Target, a nuclear transport factor 2 family protein from Alphaproteobacteria: MPSPSVLAAFVDLVHAGQFVEAYECFYAPSATVRENLEPPRVGLETLIAHERGVLARFKAVRGRAEAVLAAHDQVAINWVFEFDMGAGIVMTLEEMALQTWSGEKIVAERFYYDPAQMRPRGLEA

Starting nanobody: QVQLVESGGGLVRPGGSLRLSCAASGSTSGIYGTGWYRQAPGKQRELVARIFRDGSTTYADSVKGRFTISRDNAKNAVYLQMNSLKPEDTAVYYCNALVIDNGARLYWGQGTQVTVSS

Predicted starting complex, target first:
């Protein structure tokens, strides 16, 4: 199980928008990430390449942890992400991450979310 | 706060070697991991190698077997030995440190130029 300070540091990097750096600092080289029922992405360079592709499609990405729960070697995080598409259009994603840690590194992570949230927001009112 | 100073860059022929040094000063007790990044003209900055407090290391695939990261804790220094250099290794190399001290912060050095050319 990660120490409270290591876990807080991981969350701090995400809050600061340093998503690639969070992968580089806290994920094991062999780490896997899965979204819902899709096949997992495997290995740190694949994870980072995917993240860079996401970041390139949006003007900005912001994330905030609404809750962080840890027990044994697992961490569950309720994330809220905003994907700024420009022109006042924002897509919001609320999701749960379930992570497995080995010591101070994430070795596996799965995201659970309703895909219907992928509809852009920002023009309502 | 942490200050990072890089040195050891320069001009070298293909197949040559260089050793980069990153000296850390200031409040260094919280350093969790130190790494080398590089940025070539027109490209994104990319991780080259990182060494963590526990001694574990990570390398970019493009440098595995040619570059070695190492650390001297007594000097608060991290080194990148770069062997079998290629023209595509030409870039500005930056030292980076993750510090965990009542929160997480990333610190960057000013960079050192490495040029591999015949």
């Amino acid at each position: 199980m990660p120490s409270p300070s290591v876990l807080a540091a991981f969350v701090d990097l995400v809050h600061a928008g340093q998503f690639v750096e969070a992968y580089e600092c806290f994920y094991a080289p062999s780490a896997t990430v899965r979204e819902n029922l899709e096949p997992p992405r495997v290995g740190l360079e694949t994870l980072i390449a995917h993240e860079r592709g996401v970041l390139a499609r949006f003007k900005a990405v912001r994330g905030r942890a609404e809750a962080v729960l840890a027990a044994h070697d697992q961490v569950a995080i309720n994330w809220v992400f905003e994907f700024d598409m420009g022109a006042g259009i924002v897509m919001t994603l609320e999701e749960m991450a379930l992570q497995t840690w080995s010591g101070e590194k994430i070795v596996a992570e799965r995201f659970y979310y309703d895909p219907a949230q992928m509809r852009p927001r920002g023009l309502e009112a | 706060q942490v200050q990072l100073v890089e040195s050891g860059g320069g001009l070298v022929r293909p197949g040559g070697s260089l050793r980069l040094s990153c000296a850390a000063s200031g409040s260094t007790s919280g350093i969790y991991g130190t790494g080398w990044y590089r940025q070539a003209p027109g490209k994104q900055r990319e991780l080259v190698a990182r060494i963590f407090r526990d001694g574990s290391t990570t390398y970019a695939d493009s440098v595995k077997g040619r570059f070695t990261i190492s650390r001297d804790n007594a000097k608060n220094a991290v080194y990148l030995q770069m062997n079998s250099l290629k023209p595509e290794d030409t870039a500005v190399y930056y030292c980076n440190a993750l510090v965990i001290d009542n929160g997480a912060r990333l610190y960057w050095g000013q960079g050192t130029q490495v040029t591999v050319s015949s």

The site was largely helical. It offered hydrophobic side chains (Val6, Ala9, Leu13, Cys25, Phe26) among charged ones such as Asp12, Glu21, Glu24, Glu104 and Lys105. With residues numbered sequentially along each chain, the nanobody's CDR3 lay against the helical surface, Tyr32 of CDR1 reached Glu104, and Phe52 of CDR2 met Cys25 and Lys105. Its framework touched the target's Glu24, Glu45 and Arg52.

Every structure and outcome here came from computer prediction, and none was measured. Each mutant was compared with the parent sequence, meaning the best design up to that point.

## Mutant 1: Arg53Asn

The binder's Arg53, in CDR2, had no consistent contact with the target. With asparagine there, predicted affinity was lower. Asn53 made no lasting contact either, so the contacts offered no explanation, and the starting design remained the parent.

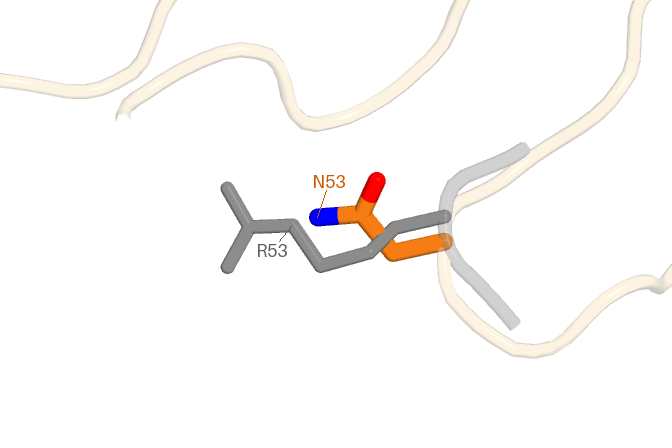
Arg53Asn, with the old side chain in gray and the new in orange; target residues, blue in the close-ups, are too distant to appear here. Each close-up shows one of several predicted models, with close polar atoms joined by dashes; the description keeps to bonds found in a majority of the models.

## Mutant 2: Thr58Asn and Leu106Ile

In CDR2, Thr58 grazed the target's Pro29 and Leu44, while Leu106 of CDR3 rested against Leu13, Gln18 and Glu21. The double mutant was predicted to bind more tightly and became the parent sequence.

Asn58 settled against Pro29. Ile106 kept Leu13 and Glu21 but let go of Gln18, and the binder's Leu98 lost touch with Leu13. A closer fit at Pro29 or the branched shape of isoleucine may have helped, but their contributions could not be separated.

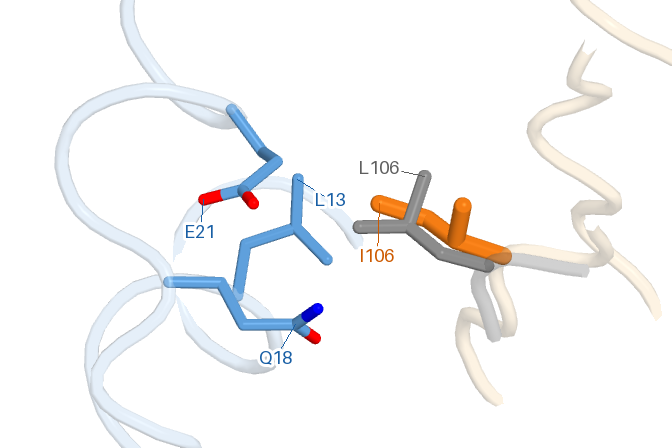
Leu106Ile beside the target's Leu13, Gln18 and Glu21.

## Mutant 3: Asn58Thr and Ile106Phe

These mutations replaced the residue lying against the target's Pro29 and the one covering Leu13 and Glu21. The pair was predicted to be tolerated, with no clear gain, and the parent stayed.

Thr58 only brushed Pro29 and Leu44, whereas the larger Phe106 extended its reach to Gln18 and Cys25. Elsewhere, the binder's Gln44 gained a hydrogen bond to Arg52, and its Ile100 left Ser5. Gains and losses may have cancelled.

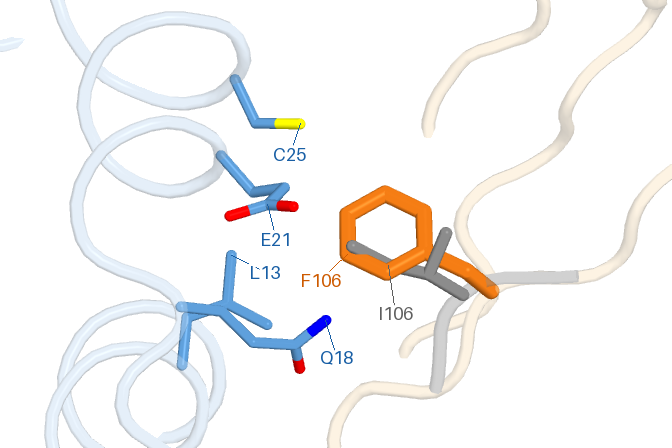
Ile106Phe with the target's Leu13, Gln18, Glu21 and Cys25.

## Mutant 4: Ile100Leu and Ala104Arg

Both positions belonged to CDR3. Ile100 lay across the target's Ser5, Val6 and Ala9, while Ala104 touched Ala9 and formed a backbone hydrogen bond with Asp12. This mutant underperformed badly in silico and was discarded.

Leu100 no longer reached Ala9, and Arg104 held no stable contact, even with the acidic Asp12. New contacts, including one from the binder's Arg105 to Ala9, did not compensate. The loop probably lost its close seating on the helix, through either mutation or both.

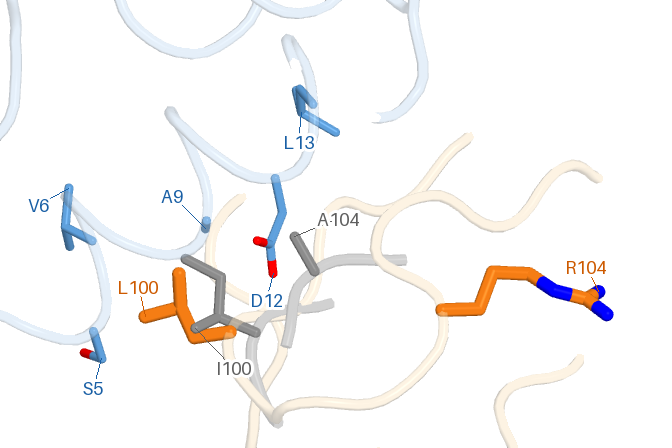
Ile100Leu and Ala104Arg near the target's Ser5, Val6, Ala9, Asp12 and Leu13.

## Mutant 5: Phe52Tyr, Asn58Arg and Ala104Gln

In the parent, Phe52 leaned on the target's Cys25 and Lys105, Asn58 on Pro29, and Ala104 on Ala9, with its backbone bonded to Asp12. Predicted affinity fell sharply, and the mutations were dropped.

The nanobody could not be placed reliably on the target. All three side chains had grown, so crowding was plausible, but no single culprit could be named.

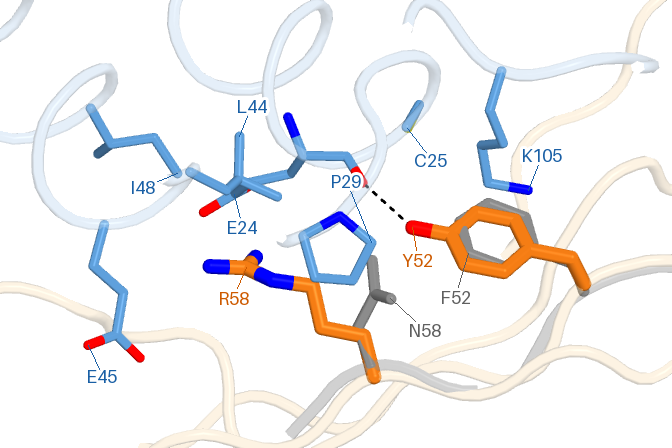
Phe52Tyr and Asn58Arg amid target residues including Cys25, Pro29, Leu44 and Lys105.

## Mutant 6: Gly30Ser, Gly33Ser and Phe52Trp

Neither CDR1 glycine had a regular partner on the target, while Phe52 contacted Cys25 and Lys105. The triple mutant outperformed the parent in silico and replaced it.

Trp52 kept both contacts and added a hydrogen bond to the Cys25 backbone, which an indole NH can donate and a phenyl ring cannot. Ser33 skimmed Cys25, and Ser30 stayed clear. The binder's Arg50 now met Cys25 and its Ser56 hydrogen-bonded to Lys105, although Tyr32 left Phe26. The serines may also have steadied CDR1, since serine restricts the backbone more than glycine does.

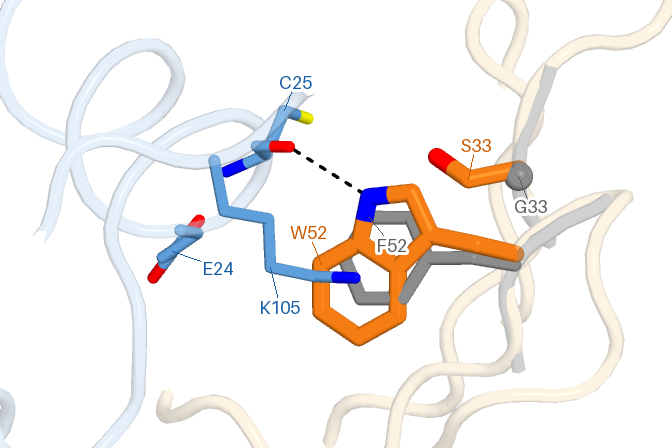
Phe52Trp and Gly33Ser near the target's Glu24, Cys25 and Lys105.

## Mutant 7: Arg53Gln and Leu98Asp

The binder's Arg53 now lightly touched the target's Glu104, and Leu98 of CDR3 sat against Cys25 and Phe26. Together the mutations were predicted to be severely damaging, and neither was kept.

No dependable bound arrangement emerged. A charge on a hydrophobic patch made Asp98 the likelier cause, though this pair alone could not establish that.

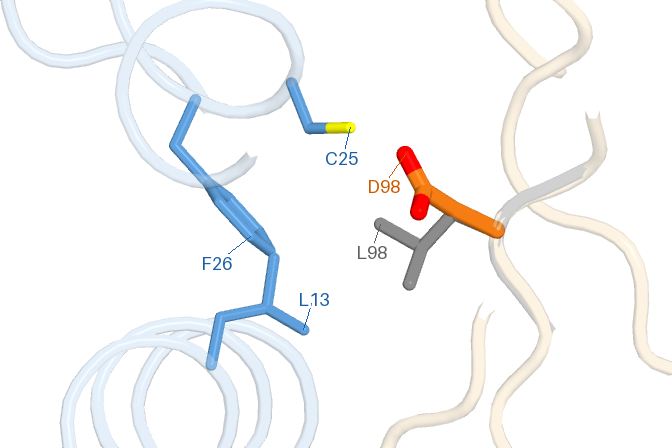
Leu98Asp, laid onto the parent's pose, with the target's Leu13, Cys25 and Phe26.

## Mutant 8: Leu98Asp

Here the binder's Leu98, the partner of Cys25 and Phe26, was changed alone. The mutant was predicted to bind far more weakly and was rejected.

Again the complex could not be modelled with confidence, so Asp98 was sufficient for the loss. Burying a carboxylate there would probably strip it of water while also sacrificing leucine's nonpolar contact.

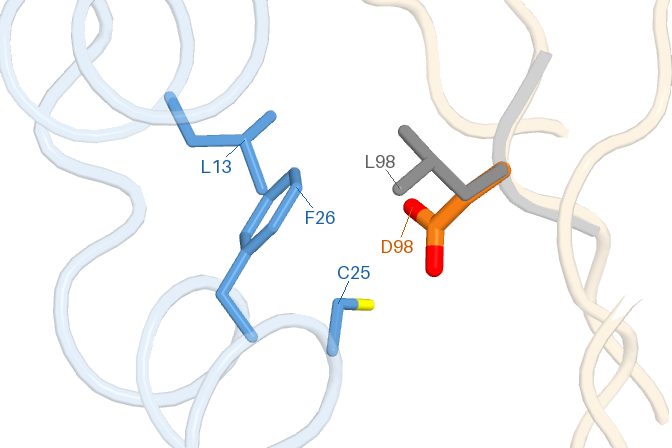
The single Leu98Asp mutation, superimposed on the parent's pose beside the target's Leu13, Cys25 and Phe26.

## Mutant 9: Trp52Val

The binder's Trp52 pressed against Cys25 and Lys105 and hydrogen-bonded to the Cys25 backbone. With valine, predicted affinity was much lower, so tryptophan stayed.

The prediction found no convincing placement for this nanobody. Valine is hydrophobic but short, and it probably could not fill the space that the ring had covered.

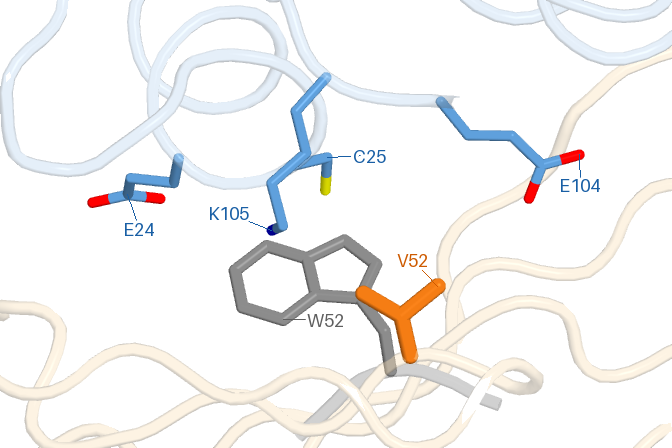
Trp52Val with the target's Glu24, Cys25, Glu104 and Lys105.

## Mutant 10: Trp52Phe

The same tryptophan, with its ring contacts and its hydrogen bond to the target's Cys25, was returned to phenylalanine. The change was predicted to be neutral, leaving the parent in place.

Phe52 still contacted Cys25 and Lys105 without the hydrogen bond. An aromatic surface therefore seemed to matter more than that bond, and the gain in mutant 6 could not simply be credited to tryptophan.

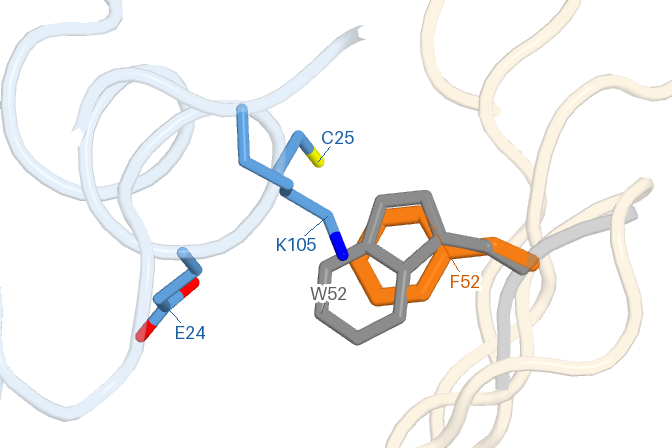
Trp52Phe beside the target's Glu24, Cys25 and Lys105.

## Mutant 11: Arg53Asn

The first mutant's substitution was repeated in the current parent, where Arg53 just brushed the target's Glu104. This time it was predicted to be advantageous, and Asn53 was carried forward.

Asn53 had no persistent target contact, so the interface did not explain the gain. The opposite results suggested an indirect effect that depended on the mutations acquired in between, perhaps those nearby in CDR1 and CDR2.

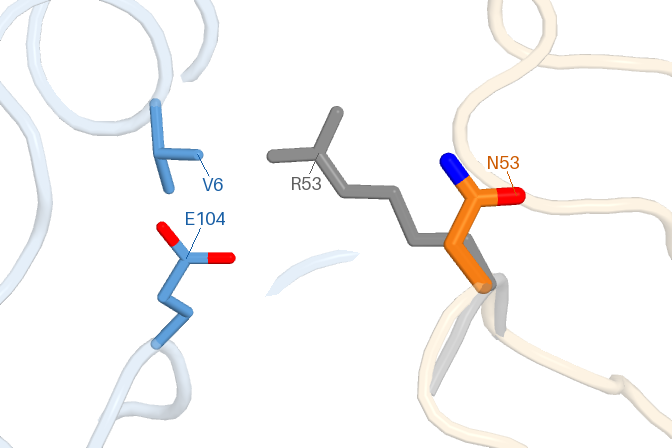
Arg53Asn near the target's Val6 and Glu104.

## Mutant 12: Trp52Thr and Ile100Leu

Trp52 still engaged the target's Cys25 and Lys105, while Ile100 touched Ala9. Much weaker binding was predicted for this pair, which was set aside.

Thr52 hydrogen-bonded to Lys105 but lost Cys25, and the bond from the binder's Ser56 to Lys105 disappeared. Leu100 kept Ala9. Given the valine result, removal of the aromatic ring was the more likely cause, although Leu100 could have contributed.

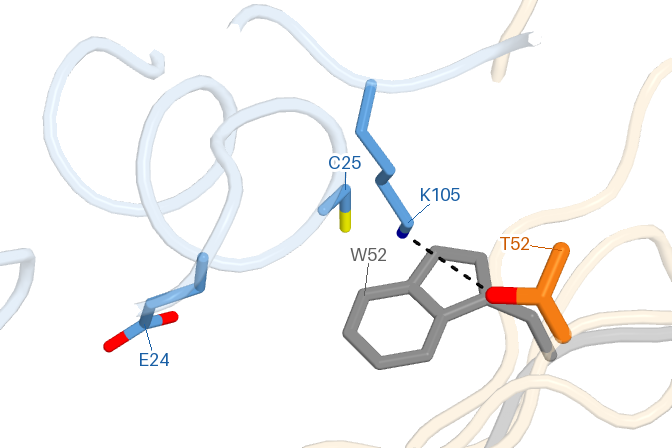
Trp52Thr with the target's Glu24, Cys25 and Lys105.

## Mutant 13: Ser56Phe and Leu98Met

Ser56 of CDR2 hydrogen-bonded to the target's Lys105, and Leu98 covered Cys25 and Phe26. In silico, the mutant underperformed by a wide margin, so the parent was retained.

Phe56 lay against Pro29 and Lys105 without the hydrogen bond, while Met98 kept leucine's partners. The binder's Ile100 also reached Ser5 and Val6. The added contacts may have been outweighed by the lost bond or by methionine's greater flexibility.

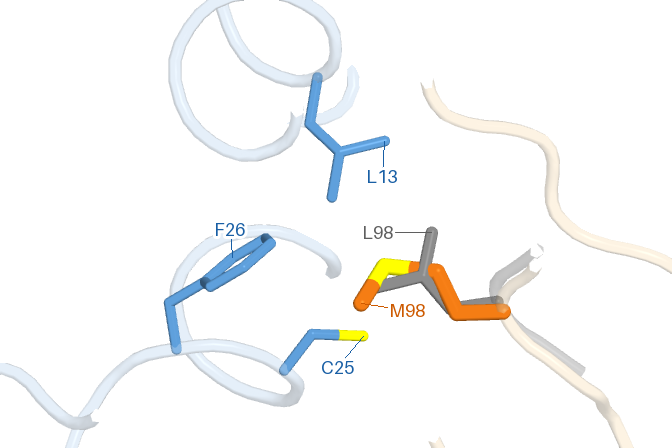
Leu98Met beside the target's Leu13, Cys25 and Phe26.

## Mutant 14: Tyr32Arg and Asn58Ala

Tyr32 rested on the target's Val6 and hydrogen-bonded to Glu104, while Asn58 touched Pro29. The mutant was predicted to bind more weakly and was not adopted.

Arg32 formed a salt bridge with Glu104 but gave up Val6, and Ala58 kept Pro29. Amid other shifts, the binder's Trp52 no longer lay against Cys25, and Ala104 lost its backbone bond to Asp12. The new charge pair apparently did not repay these losses.

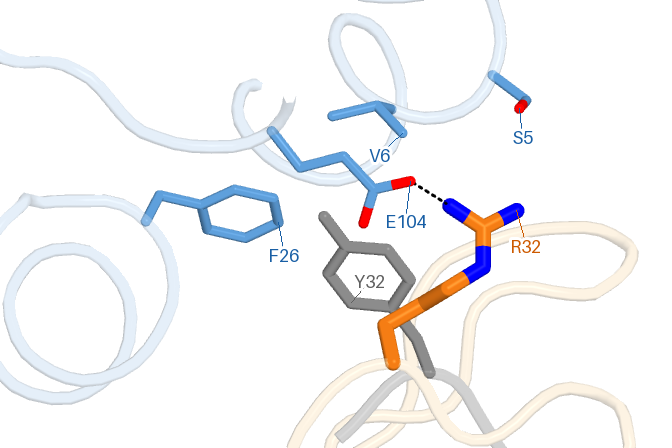
Tyr32Arg among the target's Ser5, Val6, Phe26 and Glu104.

## Mutant 15: Tyr32Phe, Arg50Lys and Ala104Trp

Tyr32 linked the target's Val6 and Glu104, Arg50 of CDR2 met Cys25, and Ala104 touched Ala9 while bonding to Asp12. The combination was predicted to be highly damaging and went no further.

Phe32 contacted Val6, Phe26 and Glu104 but had no hydroxyl for hydrogen bonding. Lys50 shifted to Glu24, and Trp104 spread over Ala9, Asp12 and Leu13 without the backbone bond. Although the binder's Asp54 gained a salt bridge to Lys105, Trp52 lost its packing with Cys25 and Ile106 left Leu13. The bulk at 104 may have displaced its neighbors, but it was not tested alone.

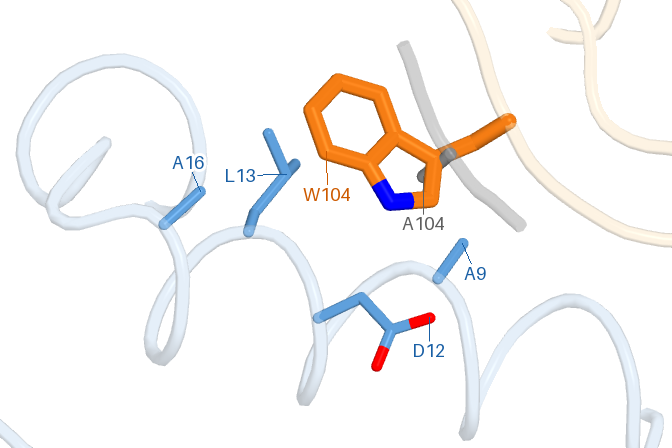
Ala104Trp with the target's Ala9, Asp12, Leu13 and Ala16.

## Mutant 16: Trp52Phe, Asn58Thr and Ile106Pro

The parent's Trp52 contacted Cys25 and Lys105, Asn58 contacted Pro29, and Ile106 contacted Leu13 and Glu21. Predicted affinity was far lower, and the parent stood.

No trustworthy model of the complex resulted. Proline removes a backbone NH and could have distorted CDR3, but the other mutations might have shared the blame.

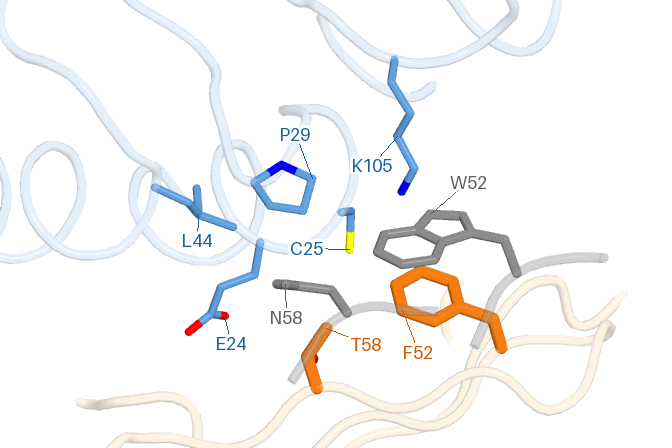
Trp52Phe and Asn58Thr near the target's Glu24, Cys25, Pro29, Leu44 and Lys105.

## Mutant 17: Trp52Phe, Asn58Thr and Ile106Phe

The same binder positions, facing Cys25 and Lys105, Pro29, and Leu13 and Glu21, were changed with phenylalanine now at 106. This mutant was also predicted to bind much more weakly and was discarded.

Phe52 lacked the bond to Cys25, Thr58 only skimmed Pro29 and Leu44, and Phe106 added Gln18 and Cys25. These contacts resembled those of the neutral mutants 3 and 10 and did not explain so large a drop. Changes tolerated in earlier parents were not safely combined in this one, which also showed that proline need not have caused the whole preceding loss.

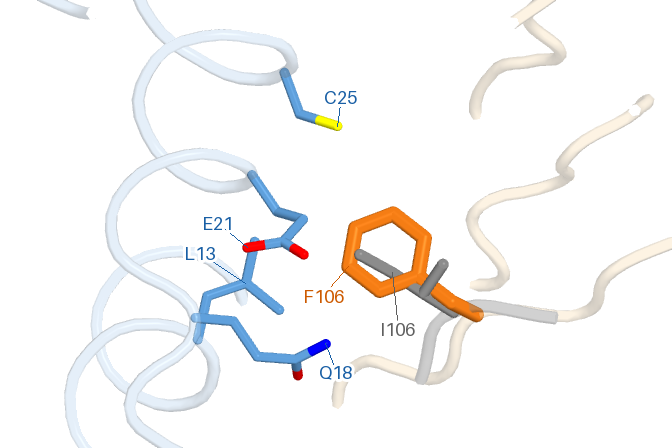
Ile106Phe against the target's Leu13, Gln18, Glu21 and Cys25.

## Mutant 18: Tyr32Arg, Ser56Asp and Ile106Phe

Tyr32 engaged the target's Val6 and Glu104, Ser56 bonded to Lys105, and Ile106 lay against Leu13 and Glu21. The mutant greatly underperformed in silico and was not kept.

Arg32 and Asp56 might have paired with the oppositely charged Glu104 and Lys105, yet the nanobody's position on the target was left uncertain. Matching charges on paper was evidently insufficient, though the loss could not be assigned to one mutation.

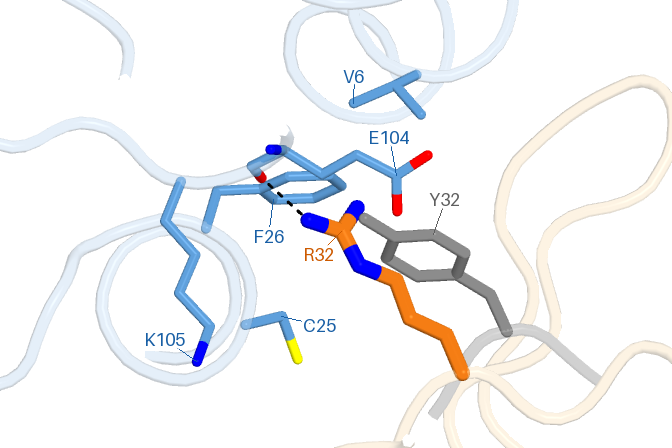
Tyr32Arg near the target's Val6, Cys25, Phe26, Glu104 and Lys105.

## The resulting design

The best design was mutant 11, carrying Gly30Ser, Gly33Ser, Phe52Trp, Arg53Asn, Thr58Asn and Leu106Ile. Its interface was modelled with confidence, and it was predicted to bind far more tightly than the starting nanobody.

Final sequence: QVQLVESGGGLVRPGGSLRLSCAASGSTSSIYSTGWYRQAPGKQRELVARIWNDGSTNYADSVKGRFTISRDNAKNAVYLQMNSLKPEDTAVYYCNALVIDNGARIYWGQGTQVTVSS

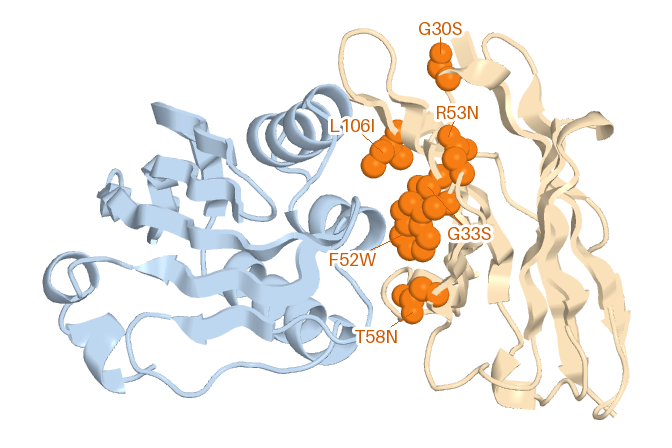
The final complex, with the target in pale blue, the binder in pale orange and the side chains that differ from the start as orange spheres.

The predictions favored nonpolar cover around the target's Cys25 and Phe26, supplied by an aromatic residue at binder position 52 (tryptophan or phenylalanine) and leucine at 98. Single mutations gave the firmest warnings: valine at 52 and aspartate at 98 each caused a large predicted loss.

Along the target's helices, the preferred binder residues were Ile100 against Ala9, a small Ala104 with its backbone bonded to Asp12, and Ile106 against Leu13 and Glu21. Uncharged residues served at the rim, with Tyr32 hydrogen-bonding to Glu104, Ser56 to Lys105, and Asn58 resting on Pro29. These preferences came from combined mutations and were less certain. The framework's Tyr37, Gln44, Arg45, Leu47 and Asp61 met Glu24, Arg52 and Glu45 but were never varied.

Overall, the predictions favored preserving this fit over enlarging position 104 or trading rim hydrogen bonds for bulk or charge. They also favored judging each mutation in its current parent, since Asn53 was advantageous only after other changes had been made.